Biochemist: Here are the two chains, each numbered sequentially from its first residue. The target is a Secretion system C-terminal sorting domain-containing protein from Chryseobacterium, possibly just one domain of it, and the binder is a nanobody.
Target: MKNLTTIFILLFLSLFSTSFTDHQNQWENEITECGLRMKFVKLRKTQEFEVPCKSQTKKFVIDYQLNNETVKLNFYNKSKKLIQSAELSGISKKEVSLDYSGSFVVQISSKGGTGSVVIRTN
Starting nanobody: EVQLVESGGGLVQAGGSLRLSCAASGRTSSINIMGWFRQAPGKERTFVARIELSDGKTYYADSVKGRFTISRDNAKNTVYLQMNSLKPEDTAIYYCAAVAPLGKWDFDIYWGQGTQVTVSS

Modelled complex:
Amino acid sequence: MKNLTTIFILLFLSLFSTSFTDHQNQWENEITECGLRMKFVKLRKTQEFEVPCKSQTKKFVIDYQLNNETVKLNFYNKSKKLIQSAELSGISKKEVSLDYSGSFVVQISSKGGTGSVVIRTN
Amino acid sequence: EVQLVESGGGLVQAGGSLRLSCAASGRTSSINIMGWFRQAPGKERTFVARIELSDGKTYYADSVKGRFTISRDNAKNTVYLQMNSLKPEDTAIYYCAAVAPLGKWDFDIYWGQGTQVTVSS
């Protein structure tokens, strides 16, 4: 965990600034059908998400807006076999093909990346 | 409806310098970020540098940090990429990009047509 002496609700108070909020809500995500939306500050812990996908699609788009730190994505099938990787930096929209259809697991890691990553179909 | 026009590309010897320009026109009031990407032959388009138009903060890919500088004019409609100490691996088509937020999870990204930079050894 982190510093508790100065409790700040940074994410809750993102609509206005206060000096009393600390970093309690450093992570936000939504799991959707064949998709995953993530927003984070200073990501250092590896996170994994199971993404349900009943579609036969193998093509996804990754929308990302990141600081200058690289964020790595690993995609695994249900048997935990690596099916694709992507390294993300900066701001872009990137197509990725998974040689696999069905539900998958996304692992995300970084050395302190801040921003958002969205995995979606289209 | 944002148009981006790059200029300043060309052929240069290793160790040399070039300055790229990108002029934005159209509905530019929604743009919060402008930047540069590059695409080498047979490779993916990759991030080079960006500048946040509200406060002027800059960000650079590790491969160009210390050699490239992104800047903007006073009107914030034109951004520049000063490229120093150029290496053959900097050879690429350089694309200007502009980003307009569309909400919590989405954004539009606009691209220029690109300008070729070739660094010979």
Where does the nanobody sit?

Structural biologist: On a strand surface with loops at one edge. The strands supply the target's Glu28, Glu30, Arg37 to Lys39, Asp63 to Leu66, Ile91 to Lys94 and Val118; the loops supply Asn67 to Thr70, Ser89 and Gly90. It is a mixed site, with greasy patches beside charges of both signs. Everything here about structure or binding is computed, not measured.

Biochemist: Begin with Lys104 in CDR3. It forms a salt bridge with the target's Glu28, and its backbone hydrogen-bonds to the target's Lys39. How does K104Y change affinity for the target?

Structural biologist: It probably leaves it about unchanged, so the parent stays as it is. Tyr104 gives up the positive charge but is modelled with a hydrogen bond to Glu28, packing against Glu28 and Lys39, and the same backbone bond to Lys39. Polar contact plus packing plausibly makes up for the lost salt bridge.

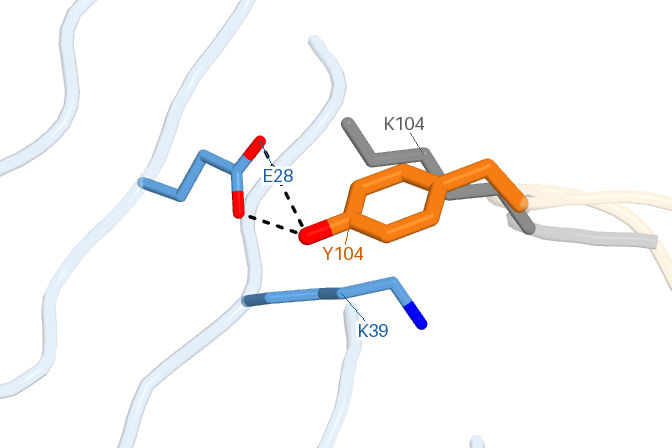
Close-up of K104Y, with the old side chain in gray, the new one in orange and the target's Glu28 and Lys39 in blue. In every panel, a dashed line is a polar contact in that particular model; the text goes by what most predictions agree on, which may be fewer bonds.

Biochemist: Next to it are Trp105 and Asp106, also in CDR3. Is the W105D + D106Q variant better, worse or the same as the parent?

Structural biologist: Worse, by a wide margin, in the prediction. In the parent, Trp105 covers the target's Glu28, Glu30, Arg37, Met38, Lys39 and Val118, while Asp106 pairs with Lys93 despite sitting close to the like-charged Asp63. The variant has no reliable modelled interface. Losing a broad aromatic surface and a salt bridge together could explain that, but the pair can't say which edit matters more.

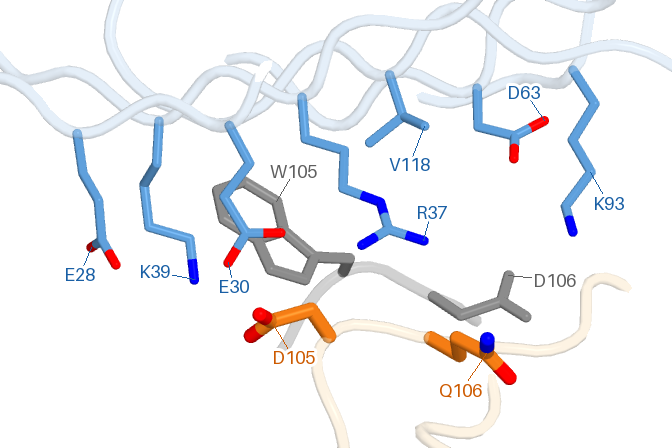
Close-up of W105D + D106Q laid onto the earlier design's pose, with the target's Glu28, Glu30, Arg37, Lys39, Asp63, Lys93 and Val118.

Biochemist: Back to position 104, this time with a greasy side chain. What does K104L do to binding?

Structural biologist: It is predicted to erode it severely. Leucine can neither pair with the target's Glu28 nor hydrogen-bond to it through its side chain, and the model no longer places the loop with confidence. Set beside K104Y, this suggests that position 104 needs a polar group facing Glu28, though not necessarily a charge.

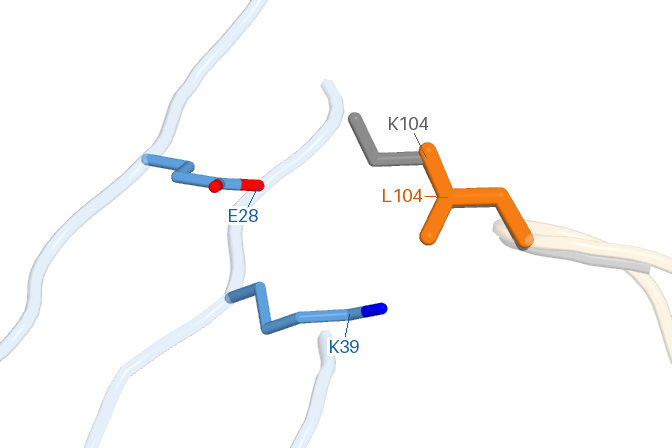
Close-up of K104L, with the target's Glu28 and Lys39.

Biochemist: Consider milder replacements at the neighboring pair: W105H + D106E. How does affinity change?

Structural biologist: It probably drops a great deal. Histidine is still a ring, but smaller and more polar than the tryptophan that spans six target residues. Glutamate keeps the negative charge that Asp106 offers the target's Lys93, so charge alone doesn't rescue the pair. My inference is that the lost tryptophan surface hurts, but D106E was not tested by itself, and no dependable contacts are left to compare.

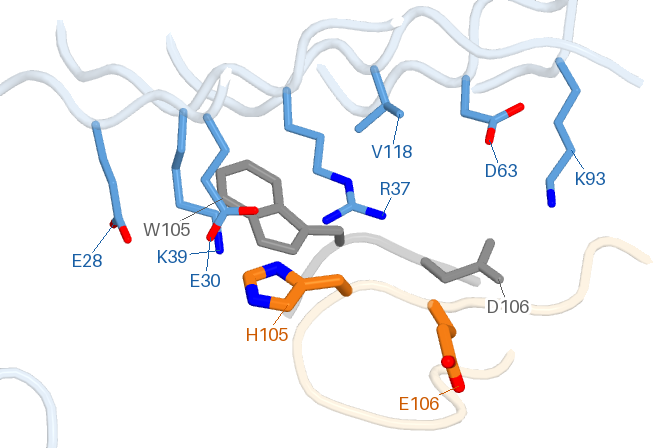
Close-up of W105H + D106E laid onto the earlier design's pose, with the target's Glu28, Glu30, Arg37, Lys39, Asp63, Lys93 and Val118.

Biochemist: Two residues at the margin now. Tyr59 in CDR2 only grazes the target's Asn67 and Asn68, and Ile109 in CDR3 only grazes Ile91 and Ser92. Is Y59T + I109E better, worse or the same as the parent?

Structural biologist: Much worse, according to the prediction, with no trustworthy placement on the target. Such light contacts wouldn't forecast so large a loss. One possible reason is that glutamate puts a charge beside the greasy Ile91, but Y59T also removes an aromatic ring, and the two effects can't be separated.

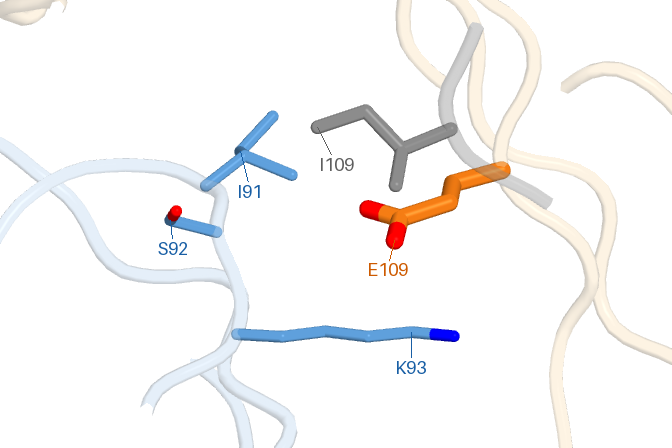
Close-up of I109E, with the target's Ile91, Ser92 and Lys93.

Biochemist: Then CDR2 itself. Arg50 hydrogen-bonds to the backbone of the target's Leu66 and lies against Ile91. What does R50V + Y59D do to binding?

Structural biologist: It is expected to erode it badly. Valine can't replace arginine's side-chain hydrogen bond, and aspartate swaps Tyr59's ring for a negative charge near the target's asparagines. Either could contribute. The modelled interface is lost, so the blame stays shared.

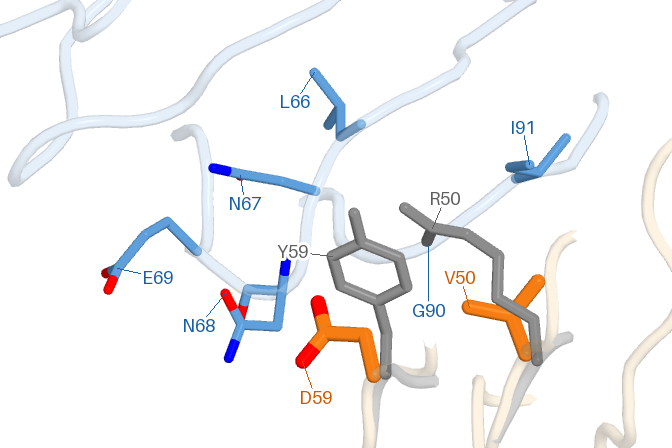
Close-up of R50V + Y59D laid onto the earlier design's pose, with the target's Leu66, Asn67, Asn68, Glu69, Gly90 and Ile91.

Biochemist: Take position 50 alone, with an aromatic: R50F. How does affinity change?

Structural biologist: It probably rises, so Phe50 joins the parent. The hydrogen bond to Leu66 goes, but Phe50 packs against the target's Leu66, Asn67 and Ile91, and Ile109 now rests on Ser92. A greasy ring suits Leu66 and Ile91, which plausibly outweighs the lost bond.

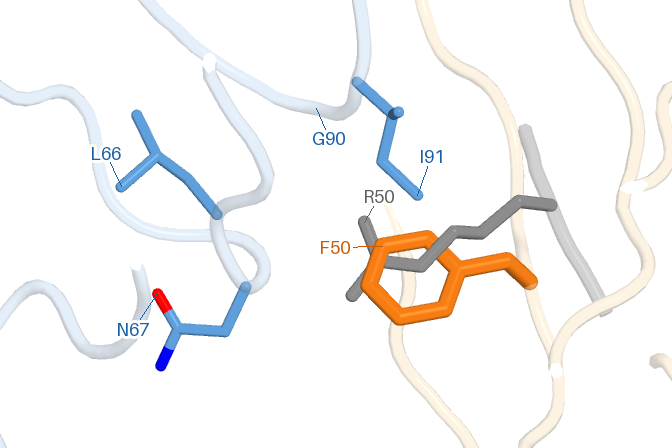
Close-up of R50F, with the target's Leu66, Asn67, Gly90 and Ile91.

Biochemist: With Phe50 in place, look at Phe107 in CDR3. It touches the target's Asp63, Tyr64, Gln65, Ile91 and Lys93, and its backbone hydrogen-bonds to Lys93. Is F107L better, worse or the same?

Structural biologist: Far worse, the model predicts. Leucine is still hydrophobic but has no aromatic ring, and the predicted pose falls apart. That hints that greasiness alone isn't enough here.

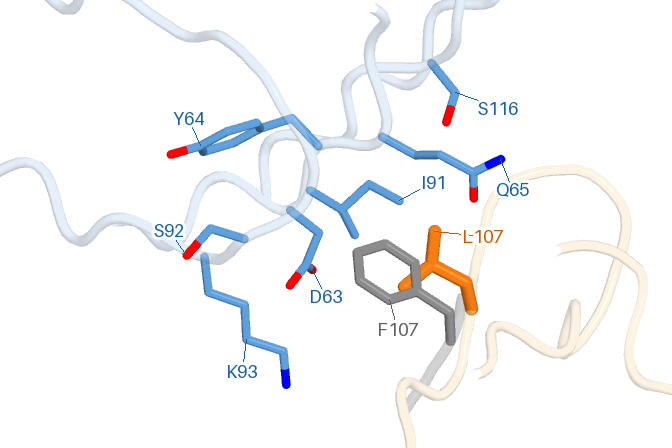
Close-up of F107L, with the target's Asp63, Tyr64, Gln65, Ile91, Ser92, Lys93 and Ser116.

Biochemist: Ile109 now packs on the target's Ile91 and Ser92. What does F107V + I109V do to binding?

Structural biologist: It is predicted to erode it heavily. Both side chains shrink, and valine at 107 offers much less surface than phenylalanine to the five target residues there. No confident contacts survive, and this pair can't show whether I109V matters.

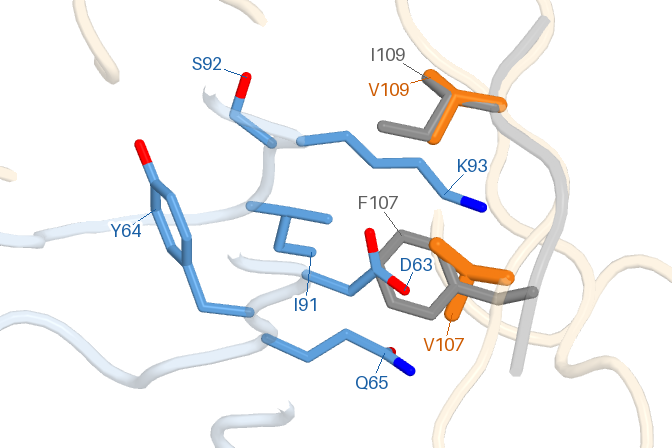
Close-up of F107V + I109V laid onto the earlier design's pose, with the target's Asp63, Tyr64, Gln65, Ile91, Ser92 and Lys93.

Biochemist: Return to position 50, where Phe50 packs on Leu66, Asn67 and Ile91. How does F50N change affinity?

Structural biologist: It probably raises it again, and Asn50 replaces Phe50 in the parent. Asn50 itself makes only slight contact with the target's Leu66, Gly90 and Ile91, and Ile109 lets go of Ser92. In exchange, framework Phe47 reaches Ser89 and Tyr59 packs on Asn68. The smaller side chain may let its neighbors settle closer, though that is only an inference.

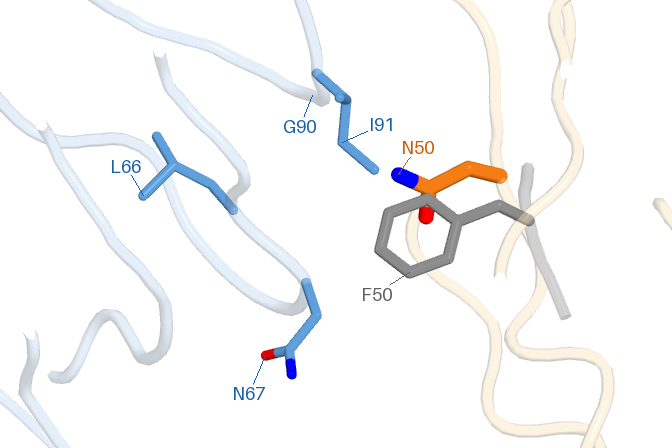
Close-up of F50N, with the target's Leu66, Asn67, Gly90 and Ile91.

Biochemist: Lys57, also in CDR2, has no steady contact with the target. Is K57N better, worse or the same as the parent?

Structural biologist: Worse, in the prediction, though not drastically. Asn57 makes no steady contact either, and Ile109 even regains its packing on the target's Ser92. The contacts don't explain the drop. The parent keeps Lys57.

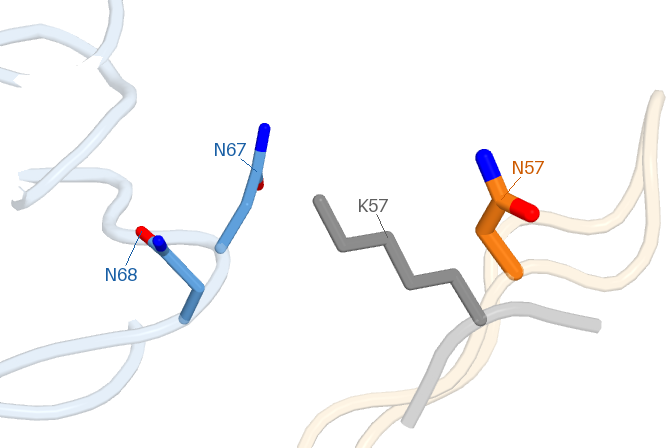
Close-up of K57N, with the target's Asn67 and Asn68.

Biochemist: Now the valine at 107 without a partner edit. What does F107V do to binding?

Structural biologist: It erodes it strongly, by the model's estimate. The parent's Phe107 still covers Asp63, Tyr64, Gln65, Ile91 and Lys93 on the target, and valine is too small to cover as much. The single edit is enough to lose the confident interface.

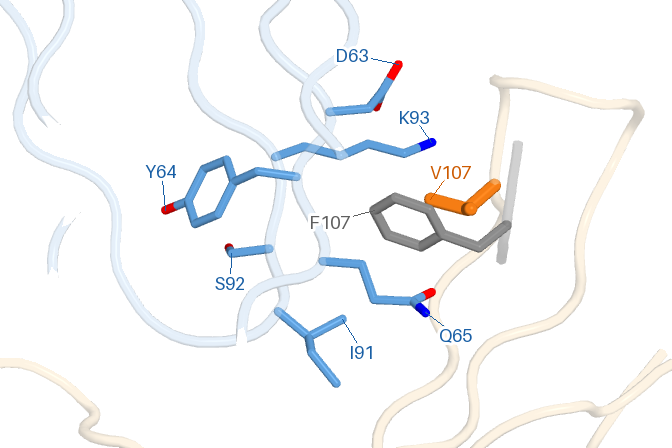
Close-up of F107V, with the target's Asp63, Tyr64, Gln65, Ile91, Ser92 and Lys93.

Biochemist: Isoleucine is bulkier than valine. How does F107I change affinity?

Structural biologist: It probably lowers it, again by a lot. The extra bulk doesn't restore a dependable pose. With leucine, valine and isoleucine all predicted to fail, the flat aromatic ring looks like the feature this spot needs.

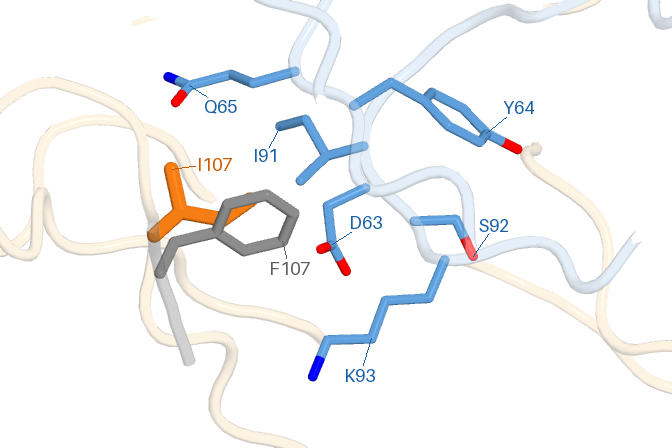
Close-up of F107I, with the target's Asp63, Tyr64, Gln65, Ile91, Ser92 and Lys93.

Biochemist: And a charge there? Lys93 is close, but so is Asp63. Is F107D better, worse or the same?

Structural biologist: Much worse, as predicted. Aspartate removes the ring and brings a negative charge near the target's Asp63. Any attraction to Lys93 doesn't appear to compensate, and the model gives no firm contacts.

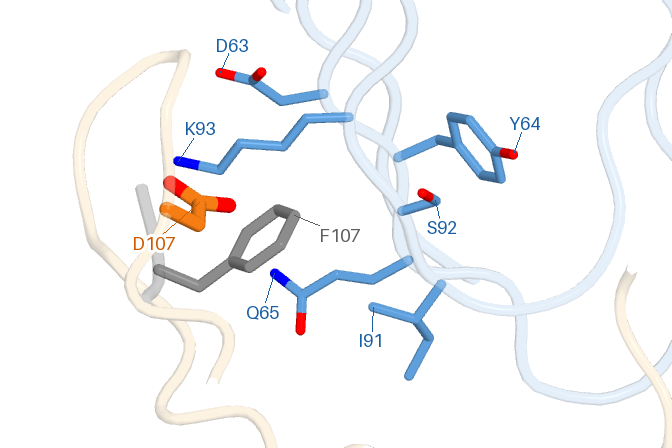
Close-up of F107D laid onto the earlier design's pose, with the target's Asp63, Tyr64, Gln65, Ile91, Ser92 and Lys93.

Biochemist: Asparagine and aspartate are nearly the same size. What does N50D do to binding?

Structural biologist: It is predicted to erode it sharply. Asn50 makes only light contact with the target's Leu66, Gly90 and Ile91, so little packing was at stake. The main difference is a negative charge, which probably has no good partner beside those uncharged residues.

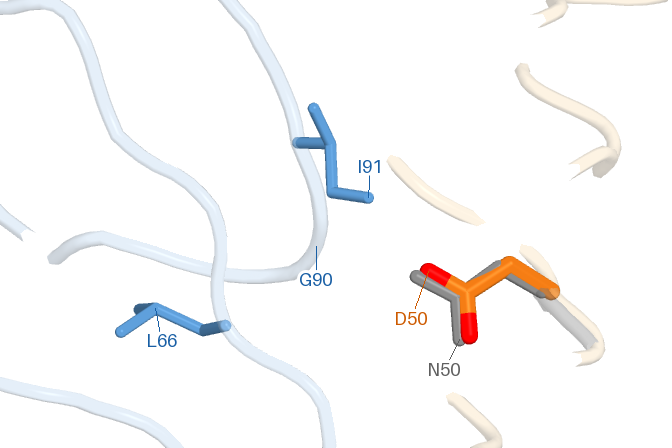
Close-up of N50D laid onto the earlier design's pose, with the target's Leu66, Gly90 and Ile91.

Biochemist: In this parent, Tyr59 packs on the target's Leu66, Asn67, Asn68 and Glu69, and its side chain hydrogen-bonds to the backbone of Glu69 and Thr70. Ile109 rests on Ile91. How does Y59N + I109H change affinity?

Structural biologist: It probably lowers it greatly. Asn59 is polar but lacks the ring that covers the loop, and His109 is a more polar neighbor for Ile91. Both changes could hurt, and with no reliable pose neither can be singled out.

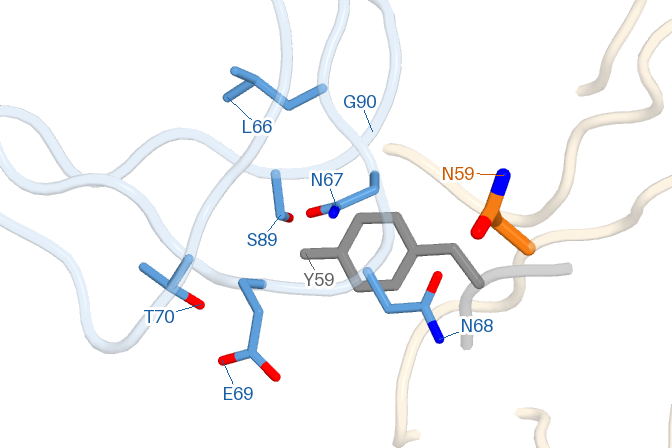
Close-up of Y59N, with the target's Leu66, Asn67, Asn68, Glu69, Thr70, Ser89 and Gly90.

Biochemist: Another pair: I33F in CDR1, where Ile33 packs on the target's Ile91, with Y59F in CDR2. Is I33F + Y59F better, worse or the same as the parent?

Structural biologist: Better, the prediction says, and both edits carry forward. Phe33 still packs on Ile91. Phe59 loses the hydrogen bonds to Glu69 and Thr70 and its contact with Leu66, but keeps Asn67, Asn68 and Glu69 and adds Ser89 and Gly90. Phe107 also gains Ser92. Against that, Phe37 and Ile109 lose Ile91, and Trp105 loses Glu28. More aromatic packing may tip the balance, but the gain belongs to the pair.

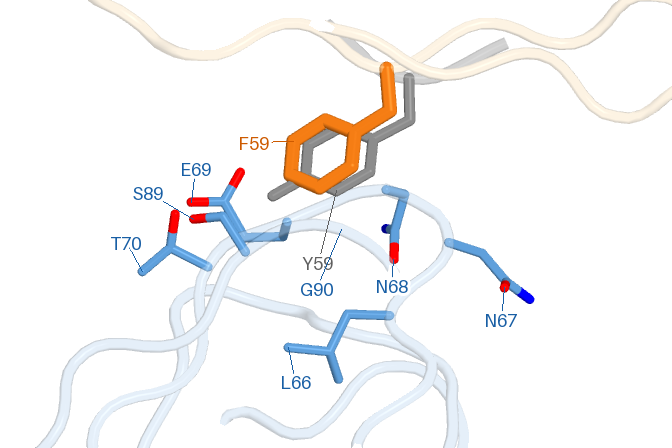
Close-up of Y59F, with the target's Leu66, Asn67, Asn68, Glu69, Thr70, Ser89 and Gly90.

Biochemist: Val99 in CDR3 also packs on Ile91. What does V99I + F107I do to binding?

Structural biologist: It is predicted to erode it severely. Phe107 now touches Ser92 as well as its earlier target residues, and isoleucine gives up the ring. F107I already failed alone in an earlier parent, so this pair says little about V99I. The parent stands.

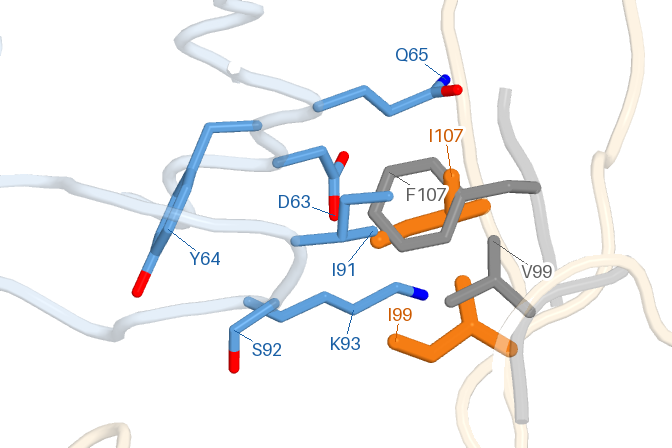
Close-up of V99I + F107I, with the target's Asp63, Tyr64, Gln65, Ile91, Ser92 and Lys93.

Biochemist: So which design comes out on top?

Structural biologist: The parent carrying I33F, R50N and Y59F, which is predicted to bind far better than the starting nanobody.
Final nanobody: EVQLVESGGGLVQAGGSLRLSCAASGRTSSINFMGWFRQAPGKERTFVANIELSDGKTFYADSVKGRFTISRDNAKNTVYLQMNSLKPEDTAIYYCAAVAPLGKWDFDIYWGQGTQVTVSS

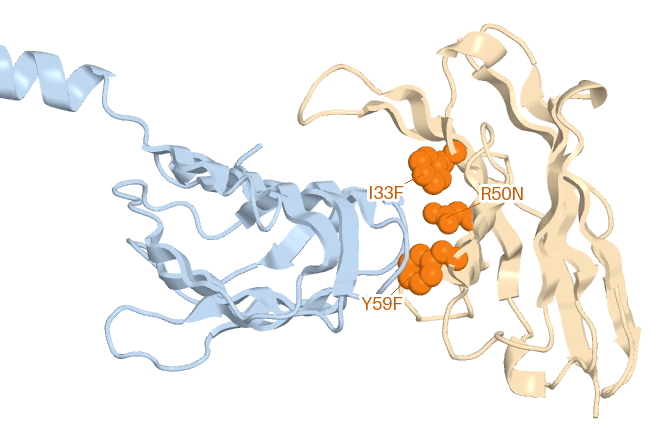
The whole final complex, with the target in pale blue, the binder in pale orange and the side chains that differ from the start as orange spheres.

Biochemist: What does this target want from a binder?

Structural biologist: The predictions favor an aromatic anchor at 107, against the target's Asp63 to Gln65 and Ile91 to Lys93. Leucine, valine, isoleucine and aspartate each fail there alone. Position 104 wants a polar side chain that can engage Glu28: lysine and tyrosine rank alike, while leucine fails.

At 50, small, neutral asparagine does best, phenylalanine beats arginine, and aspartate is to be avoided. At 59, an aromatic side chain over the Asn67 to Glu69 loop looks favorable, and threonine, aspartate and asparagine look poor, but every edit there came with another.

Keeping Trp105 and Asp106 together is the safer choice, since both double replacements fail, though their separate roles are unresolved. So are those of Phe33, Val99 and Ile109. Finally, keep Lys57: its replacement is predicted to cost affinity even though it touches nothing steadily, a reminder that contacts don't explain everything.